Designing a minibinder against a PRD domain-containing protein

The target is a PRD domain-containing protein from Carnobacteriaceae.

Target sequence: MIIEKLNILEQGTIIDSETKEWVIRIREALKMYDECLGDTEMEVFLIHLAMADARRKQNDTSVQAMDDAFFKEVQEHEKYALSQQIYTELLSDKHFSEPEMTYIYLHLVNMLGGN

Starting binder: GRRRRRFRSVIKLFRFGENVYFLSIYQGPSGVAVEVAARGDFKVVQRLKFKVDPEELIEKYEKHIEENEDPVEAARKFVEDIEEEAEKQ

Computed backbone of the complex, before any changes:
Amino acid sequence: MIIEKLNILEQGTIIDSETKEWVIRIREALKMYDECLGDTEMEVFLIHLAMADARRKQNDTSVQAMDDAFFKEVQEHEKYALSQQIYTELLSDKHFSEPEMTYIYLHLVNMLGGN
Amino acid sequence: GRRRRRFRSVIKLFRFGENVYFLSIYQGPSGVAVEVAARGDFKVVQRLKFKVDPEELIEKYEKHIEENEDPVEAARKFVEDIEEEAEKQ
């Protein structure tokens, strides 16, 4: 369950409560873009998002740039346009780095097109 | 189900002793990306040029976790191991 995994990350001091609460708000907001999204479909994206937010807050730049060929496959995904809409509307105010953004898009297209 | 996806993803959270460890595996048509973290100190996303069984990666990470008392070192050694294996392809 997503909430239990977020609690584990918080208890382990990997994320803080602000990140946990934000990710929960994103979870609810995603249902407005695709009402068929359940916790199973969102889990990977939301947990990745929590990790990315924690890295952002810590100024952690350890995420390596995604390979160009790999990101091209993400951009060619049928759900890429919807992923851009979601990113722009829900996530862009966080100002994630370009490497982080490419992995966020990977998880968005996987979530939206995989189940 | 008969679901087919171009990308597959697996997330595992590990508790071992007092530490929490994180592994995320993303499989696409041209390769694999792996995200590794341990207790907030080590967060890496890697791309592997070869396909891998997610369960094999999980077992490798668990072995490094068991062999290393320092969670950051366990994660670092795991990444080194998979990068070396990728180079032999």

Every structure and every change in binding described here is a computed prediction, with nothing measured in the lab.

1. Q: Are the binder substitutions E35N and R47E predicted to help or hurt binding? A: They hurt, so the starting binder remains the template, the design to beat. Its Glu35, on strand 3, hydrogen-bonds to target His48 and forms a salt bridge with Arg55, while its loop residue Arg47 pairs with target Asp67 and rests on Phe70. Removing one charge and reversing the other probably spoils both pairings, though the variant cannot be placed reliably on the target.

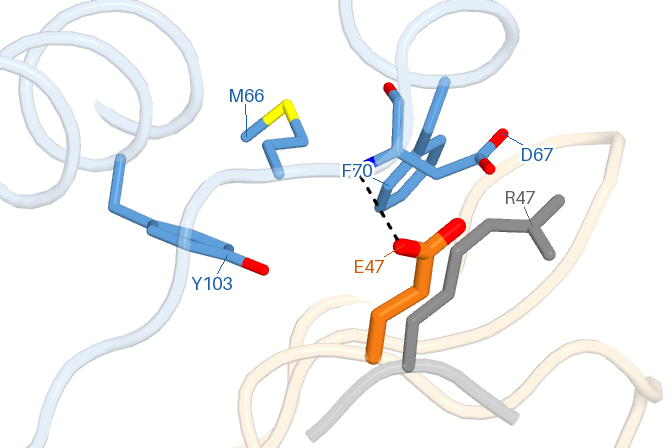
R47E beside target Met66, Asp67, Phe70 and Tyr103, with the old side chain in gray, the new one in orange and target residues in blue. These views use one predicted model apiece and draw its polar contacts as dashes; some don't hold up in repeat predictions, and the text doesn't count them.

2. Q: For predicted binding, is R39L an upgrade or a downgrade? A: A downgrade. The binder's Arg39 sits in a loop and only grazes target Gly12, Thr13 and Ile14, yet leucine here leaves the binding mode uncertain. Such light contacts explain little, but the position may prefer a polar or charged side chain.

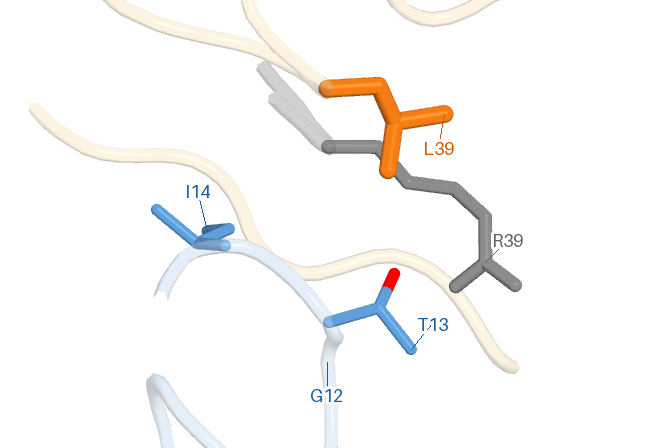
R39L near target Gly12, Thr13 and Ile14, with the variant laid onto the template's pose.

3. Q: Is predicted binding lost with R3T and V20D? A: Yes, it declines. Binder Arg3 has no lasting contact, but Val20, on strand 2, nestles against target Ile8, Gly12 and Ile14. No dependable placement emerges for the variant. Burying a charged aspartate in that nonpolar patch is the likelier problem.

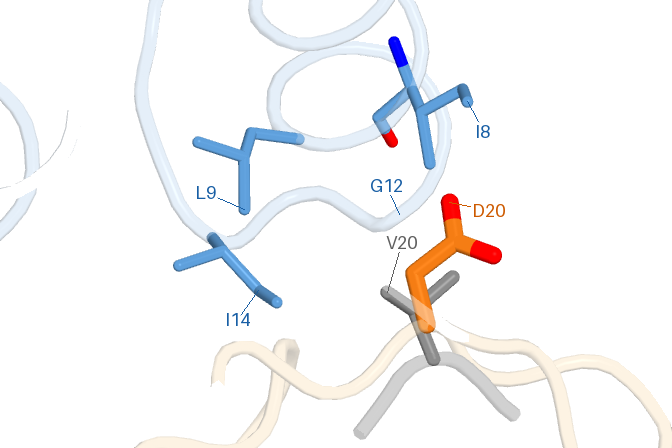
V20D near target Ile8, Leu9, Gly12 and Ile14, with the variant laid onto the template's pose.

4. Q: What is the expected outcome of F7L, R15L and A37S relative to the template? A: Likely comparable, so the template stays. The binder's loop residue Phe7 lies among target Phe70, Glu73, Val74, His77, Leu106 and Asn110, whereas leucine only brushes Glu73, Asn110 and Asn115. Binder Leu15 lacks the arginine's hydrogen bond to target Gln11, and Ser37, like the alanine, skims target Met51. The binder also shifts, losing the salt bridge from its Glu35 to Arg55. These losses do not account for the tie.

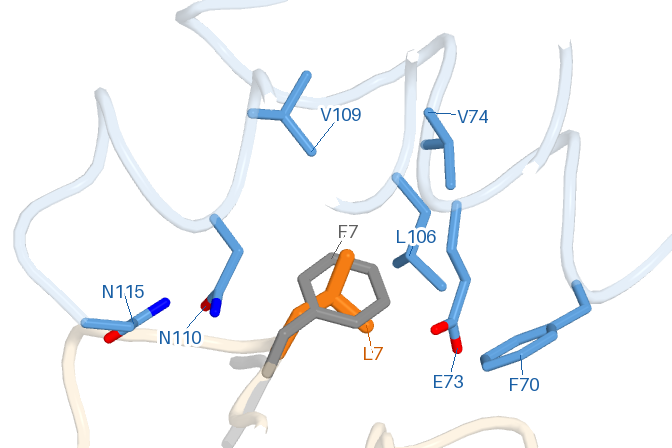
F7L with target Phe70, Glu73, Val74, Leu106, Val109, Asn110 and Asn115.

5. Q: True or false: a design with Y26V, Q46L and L48P is predicted to outperform the template. A: True, and all three substitutions carry forward. On the binder's strand 2, Val26 keeps the tyrosine's contact with target Leu106 but gives up its hydrogen bond to His107. On strand 4, Leu46 trades a hydrogen bond to target Gln64 for packing against Met66, Asp67 and Phe70, and nearby Pro48 grazes Asp67. Binder Phe7 now reaches target Val109 and lets go of His77. New nonpolar contact may outweigh the lost hydrogen bonds, but no substitution can be credited alone.

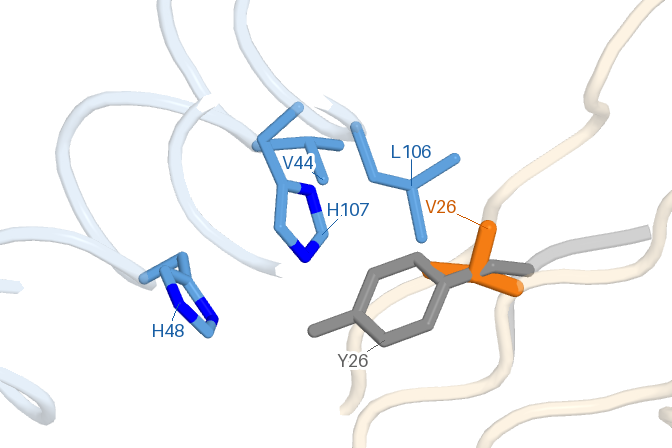
Y26V with target Val44, His48, Leu106 and His107.

6. Q: Do V44L and L46Y leave predicted affinity intact? A: No, it drops. Both enlarge side chains on the binder's strand 4. Leu44 keeps target Val63 and adds Tyr103, while Tyr46 keeps Asp67 and Phe70 but loses Met66. The extra bulk may fit poorly, although the contacts give no clear verdict.

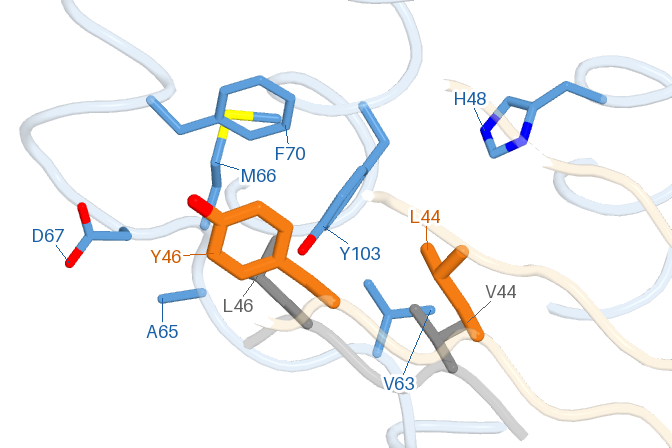
L46Y and V44L with target His48, Val63, Ala65, Met66, Asp67, Phe70 and Tyr103.

7. Q: Should S9M and L13D help or hurt modelled binding? A: They hurt badly. On the binder's strand 1, little Ser9 fits against target Val44 and hydrogen-bonds to Asn110, and Leu13 lies against target Lys5 and Leu9. The variant finds no convincing position on the target. Methionine may crowd the serine's site and lacks its hydroxyl, while aspartate is a poor partner for Leu9.

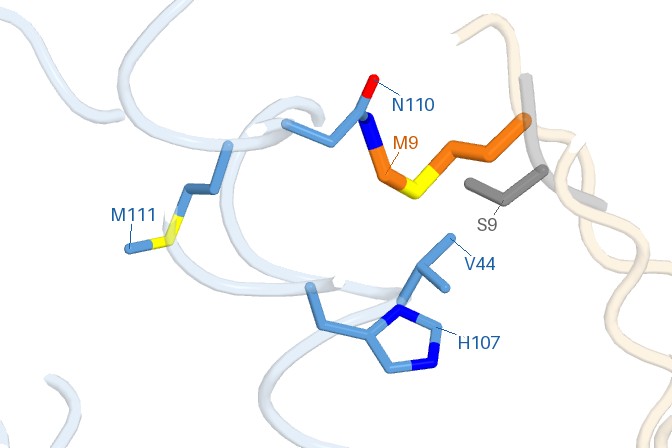
S9M with target Val44, His107, Asn110 and Met111.

8. Q: Is the design with R6M, V20I and R39M a predicted upgrade or downgrade? A: A steep downgrade. In the template, binder Arg6 has no stable partner, Val20 meets target Ile8, Gly12 and Ile14, and Arg39 skims the same region. The variant's placement is too uncertain to read. Isoleucine could overfill the valine's spot, and methionine at 39 repeats the nonpolar swap that fared poorly with leucine.

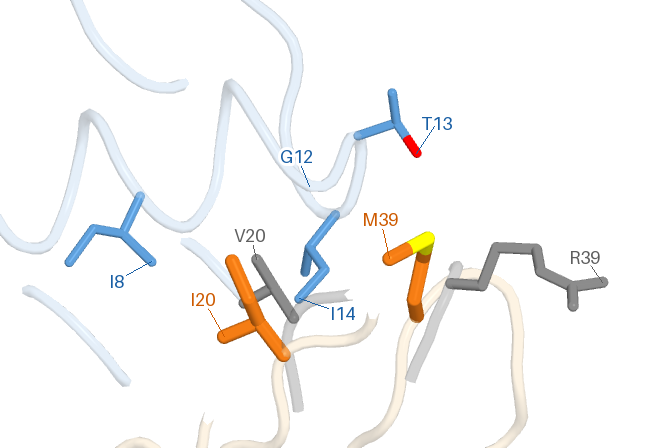
V20I and R39M with target Ile8, Gly12, Thr13 and Ile14.

9. Q: Is binding predicted to be lost with L13I and S24Q? A: No, it is gained, and this design becomes the template. Binder Ile13 keeps target Lys5 and Leu9 and adds Ile8. On strand 2, Gln24 extends the serine's faint contact with target His107 to Val44 and His48. Elsewhere, the backbone of binder Phe7 gains a hydrogen bond to target Asn110 and binder Val26 meets His107, though binder Ile11 leaves Glu43. Together, the substitutions seem to fill the interface more snugly.

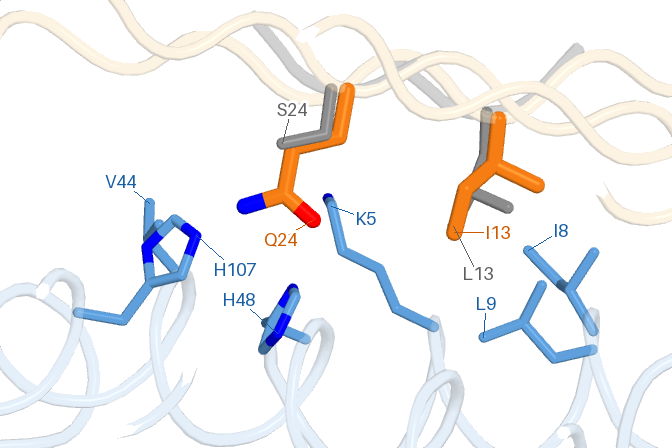
L13I and S24Q with target Lys5, Ile8, Leu9, Val44, His48 and His107.

10. Q: How are R15F, G40P and L46I expected to compare with the template? A: Binding is likely much impaired. Binder Phe15 still touches target Ile8 but cannot make the arginine's hydrogen bond to Gln11. In the binder's loop, Pro40 loses the glycine's backbone hydrogen bond to target Gln58 and merely brushes Thr13 and Ile14. Position 46 makes only faint contact with either side chain. Since a design lacking Arg15 tied earlier, suspicion leans toward proline, which restricts the backbone and has no amide hydrogen to donate.

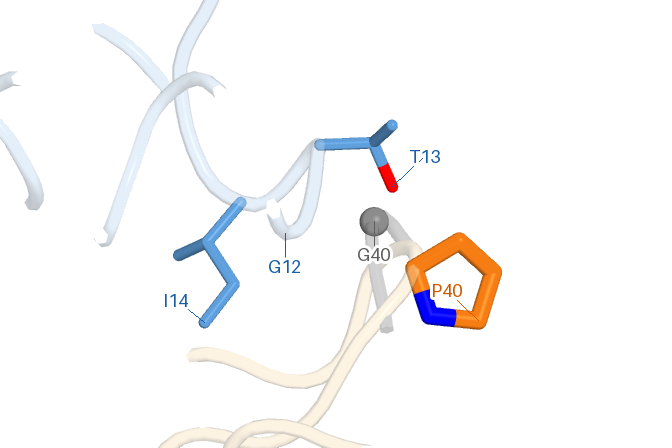
G40P with target Gly12, Thr13 and Ile14.

11. Q: True or false: V20Y, V44Q and V45T together would beat the template in predicted binding. A: False, they would fall far short. Binder Tyr20 gains a hydrogen bond to target Gln11 but loses Ile14, and binder Arg15 loses its own bond to Gln11. On strand 4, Thr45 gives up the valine's packing against target Val63 and Tyr103, and both it and Gln44 only skim target Gln64. Binder Val26 and Ala33 also lose contacts. A new hydrogen bond apparently cannot repay so much lost packing.

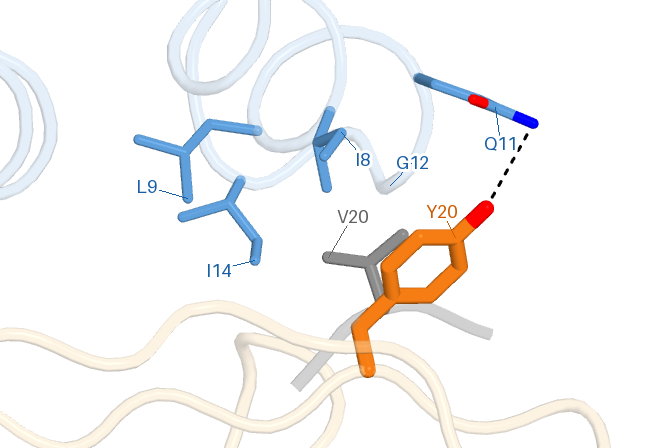
V20Y with target Ile8, Leu9, Gln11, Gly12 and Ile14.

12. Q: Does modelled affinity survive F7N, V26N and A33L intact? A: No, it falls. Binder Asn7 abandons the phenylalanine's broad site, keeping just a light touch on target Asn110. Binder Asn26 retains target His107 but loses Leu106, while Leu33, on strand 3, adds His107 to the alanine's contact with target Tyr103. The binder's loop at 29 and 30 also releases target Glu73. Small polar side chains probably suit the greasy surface around Leu106 poorly.

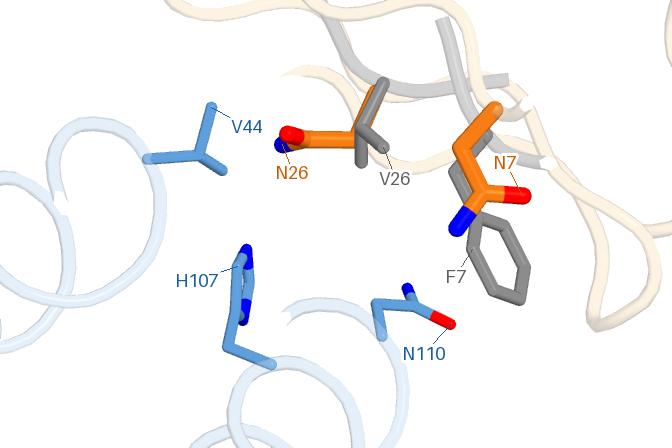
F7N and V26N with target Val44, His107 and Asn110, with the old binder laid onto the new pose.

13. Q: Does P29R help or hurt predicted binding? A: It helps, and Arg29 joins the template. In this binder loop, proline leans on target Glu73, whereas arginine hydrogen-bonds to it through the backbone. The backbone of binder Arg6 also gains a bond to target Asn110, and binder Arg47 meets Met66. With a lone substitution the credit is clear. The reason may be the amide hydrogen that proline lacks, as no salt bridge appears.

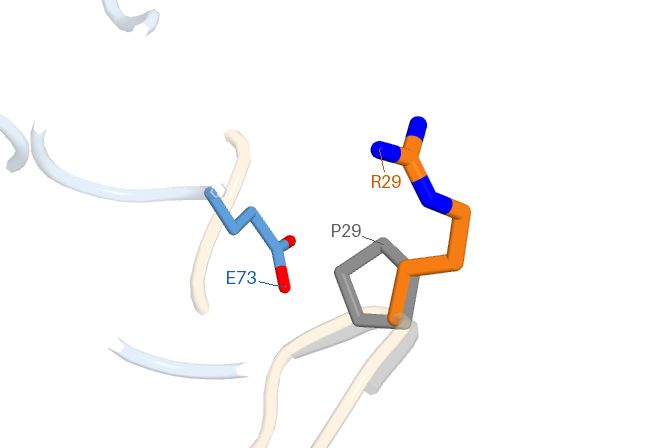
P29R beside target Glu73.

14. Q: Do V26A, S30I and G31Q make a predicted upgrade or downgrade? A: A large downgrade. Binder Ala26 is too short to do more than graze target Leu106 and His107. In the following loop, Ile30 keeps target Ala69 but loses the serine's backbone bond to Glu73, and Gln31 presses against target Asp67 and Phe70, where glycine made little contact. The new contacts of binder Arg6 and Arg47 vanish, though Arg47 finds target Gln64. Thinner packing and a bulkier loop could both contribute.

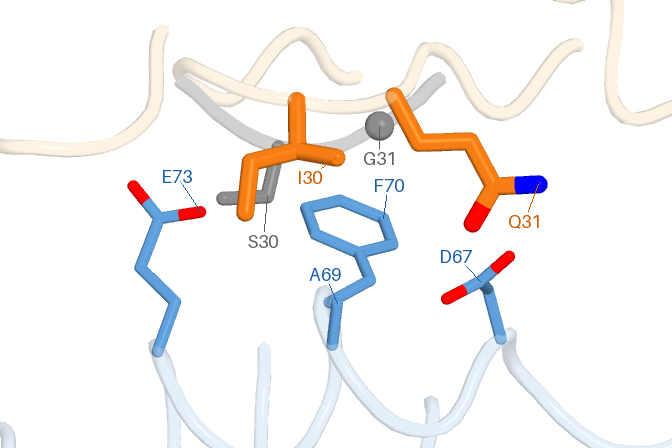
S30I and G31Q with target Asp67, Ala69, Phe70 and Glu73.

15. Q: Is modelled binding lost with F7M, S9D and A33P? A: Yes, it declines sharply. In the template, binder Phe7 fills the site around target Phe70 and Leu106, Ser9 adjoins target Val44, and Ala33 meets Tyr103. The variant has no trustworthy binding mode. Losing the ring, setting a charge beside Val44 and disrupting strand 3 with proline are all plausible causes.

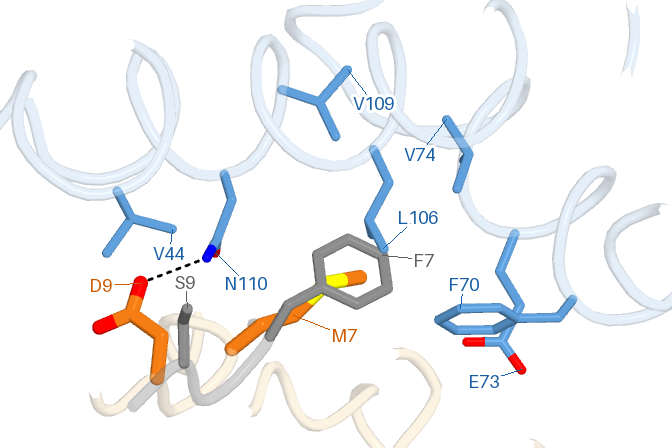
F7M and S9D with target Val44, Phe70, Glu73, Val74, Leu106, Val109 and Asn110.

16. Q: What outcome is expected for R39K against the template? A: Likely comparable, and Arg39 stays. Binder Lys39 still skims target Gly12 and Thr13, though not Ile14, and the backbone bond between binder Gly40 and target Thr13 disappears at no evident cost. Since lysine is tolerated where leucine was not, a long, positively charged side chain seems to suit this position.

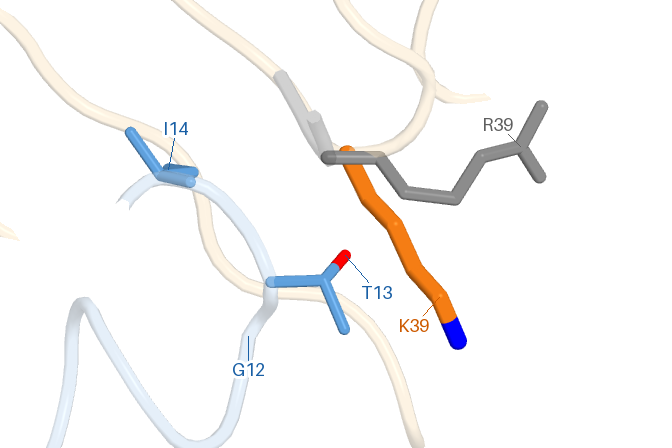
R39K with target Gly12, Thr13 and Ile14.

17. Q: True or false: K12E is predicted to outperform the template. A: False, the two tie, and the template is unchanged. Neither lysine nor glutamate at this spot on the binder's strand 1 holds on to the target, which probably explains why reversing the charge matters so little. Binder Gly40 again loses its bond to target Thr13.

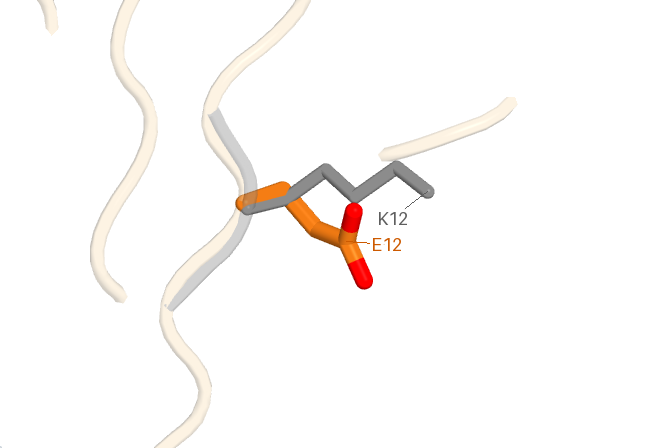
K12E, with no target residue close enough to be drawn.

18. Q: Do E18G and F42I keep predicted affinity intact? A: No, it weakens. Binder loop position 18 stays clear of the target, while Ile42 meets target Met51 and Arg55, which the phenylalanine did not. Packing grows elsewhere too, but binder Gly40 loses its backbone bonds to target Thr13 and Gln58, and binder Arg6 loses its bond to Asn110. The added contact may come at the price of a displaced loop.

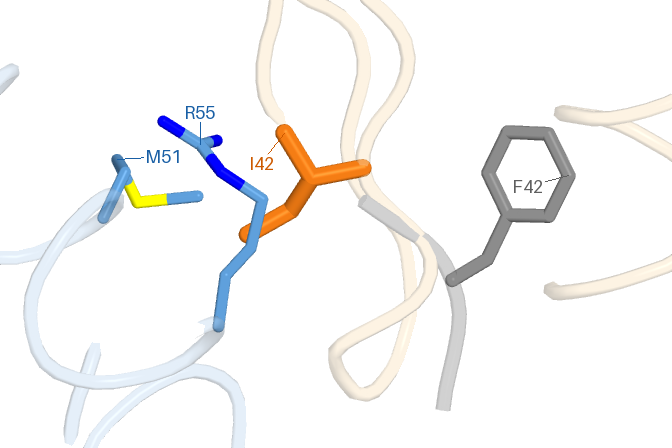
F42I with target Met51 and Arg55, with the old binder laid onto the new pose.

19. Q: Are I11Y, F16Y and A33V predicted to help or hurt binding? A: They help, and all three are kept. On the binder's strand 1, Tyr11 preserves the isoleucine's packing against target Val44 and Ile47 and adds hydrogen bonds to Lys5 and Glu43. Binder Val33 extends the alanine's contact with target Tyr103 to Phe70 and Leu106, while Tyr16 stays out of the interface. Binder Ser9 now bonds to target Asn110, which the backbones of Arg6 and Phe7 release. Tyr11 and Val33 are the likely contributors, though neither is tested alone.

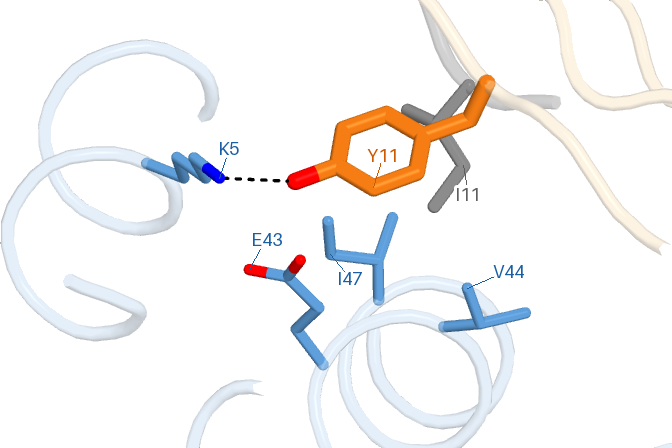
I11Y with target Lys5, Glu43, Val44 and Ile47.

This last template is the best design overall. It carries I11Y, L13I, F16Y, S24Q, Y26V, P29R, A33V, Q46L and L48P, has a confidently modelled interface, and is predicted to bind far better than the starting binder.

Final binder: GRRRRRFRSVYKIFRYGENVYFLQIVQGRSGVVVEVAARGDFKVVLRPKFKVDPEELIEKYEKHIEENEDPVEAARKFVEDIEEEAEKQ

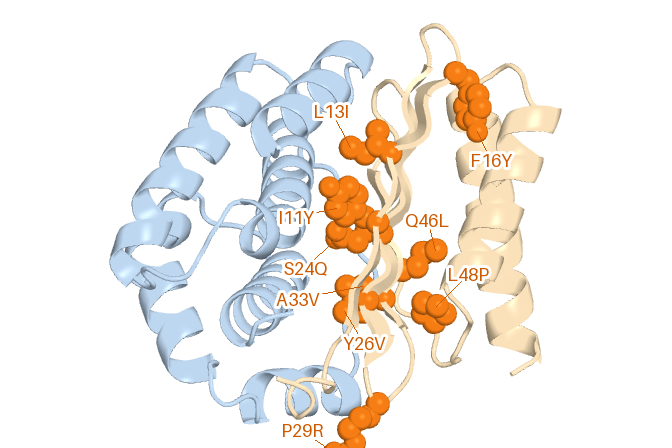
The whole final complex, with the target in pale blue, the binder in pale orange and side chains that differ from the start as orange spheres.

So what does this target want? The predictions favor a binder whose strands lay well-fitted nonpolar side chains across its helices. Phe7, Val26 and Val33 cover the patch around target Phe70 and Leu106, and Val45 meets target Val63 and Tyr103. Ile13, Val20 and Phe22 cover target Ile8, Leu9, Ile14, Ile47 and Met51. Binder position 11 suits tyrosine, which can both pack and hydrogen-bond, and position 9 appears to suit a small, uncharged serine.

Around that packing, the predictions favor matched polar partners: binder Glu35 for target His48 and Arg55, binder Arg47 for target Asp67, and backbone hydrogen bonds from binder positions 29 and 30 to target Glu73. Binder Lys43 lies against target Ile14, Met51 and Ala54, position 39 does well with arginine or lysine, and position 40 seems best left as glycine.

The designs predicted to fare poorly warn against aspartate at binder positions 9, 13 and 20, anything bulkier than valine at 20, polar replacements at 7 and 45, alanine or asparagine at 26, leucine or methionine at 39, and proline at 33 or 40. Most of these were tried alongside other substitutions, so the warnings are inferences, with only leucine at 39 tested by itself.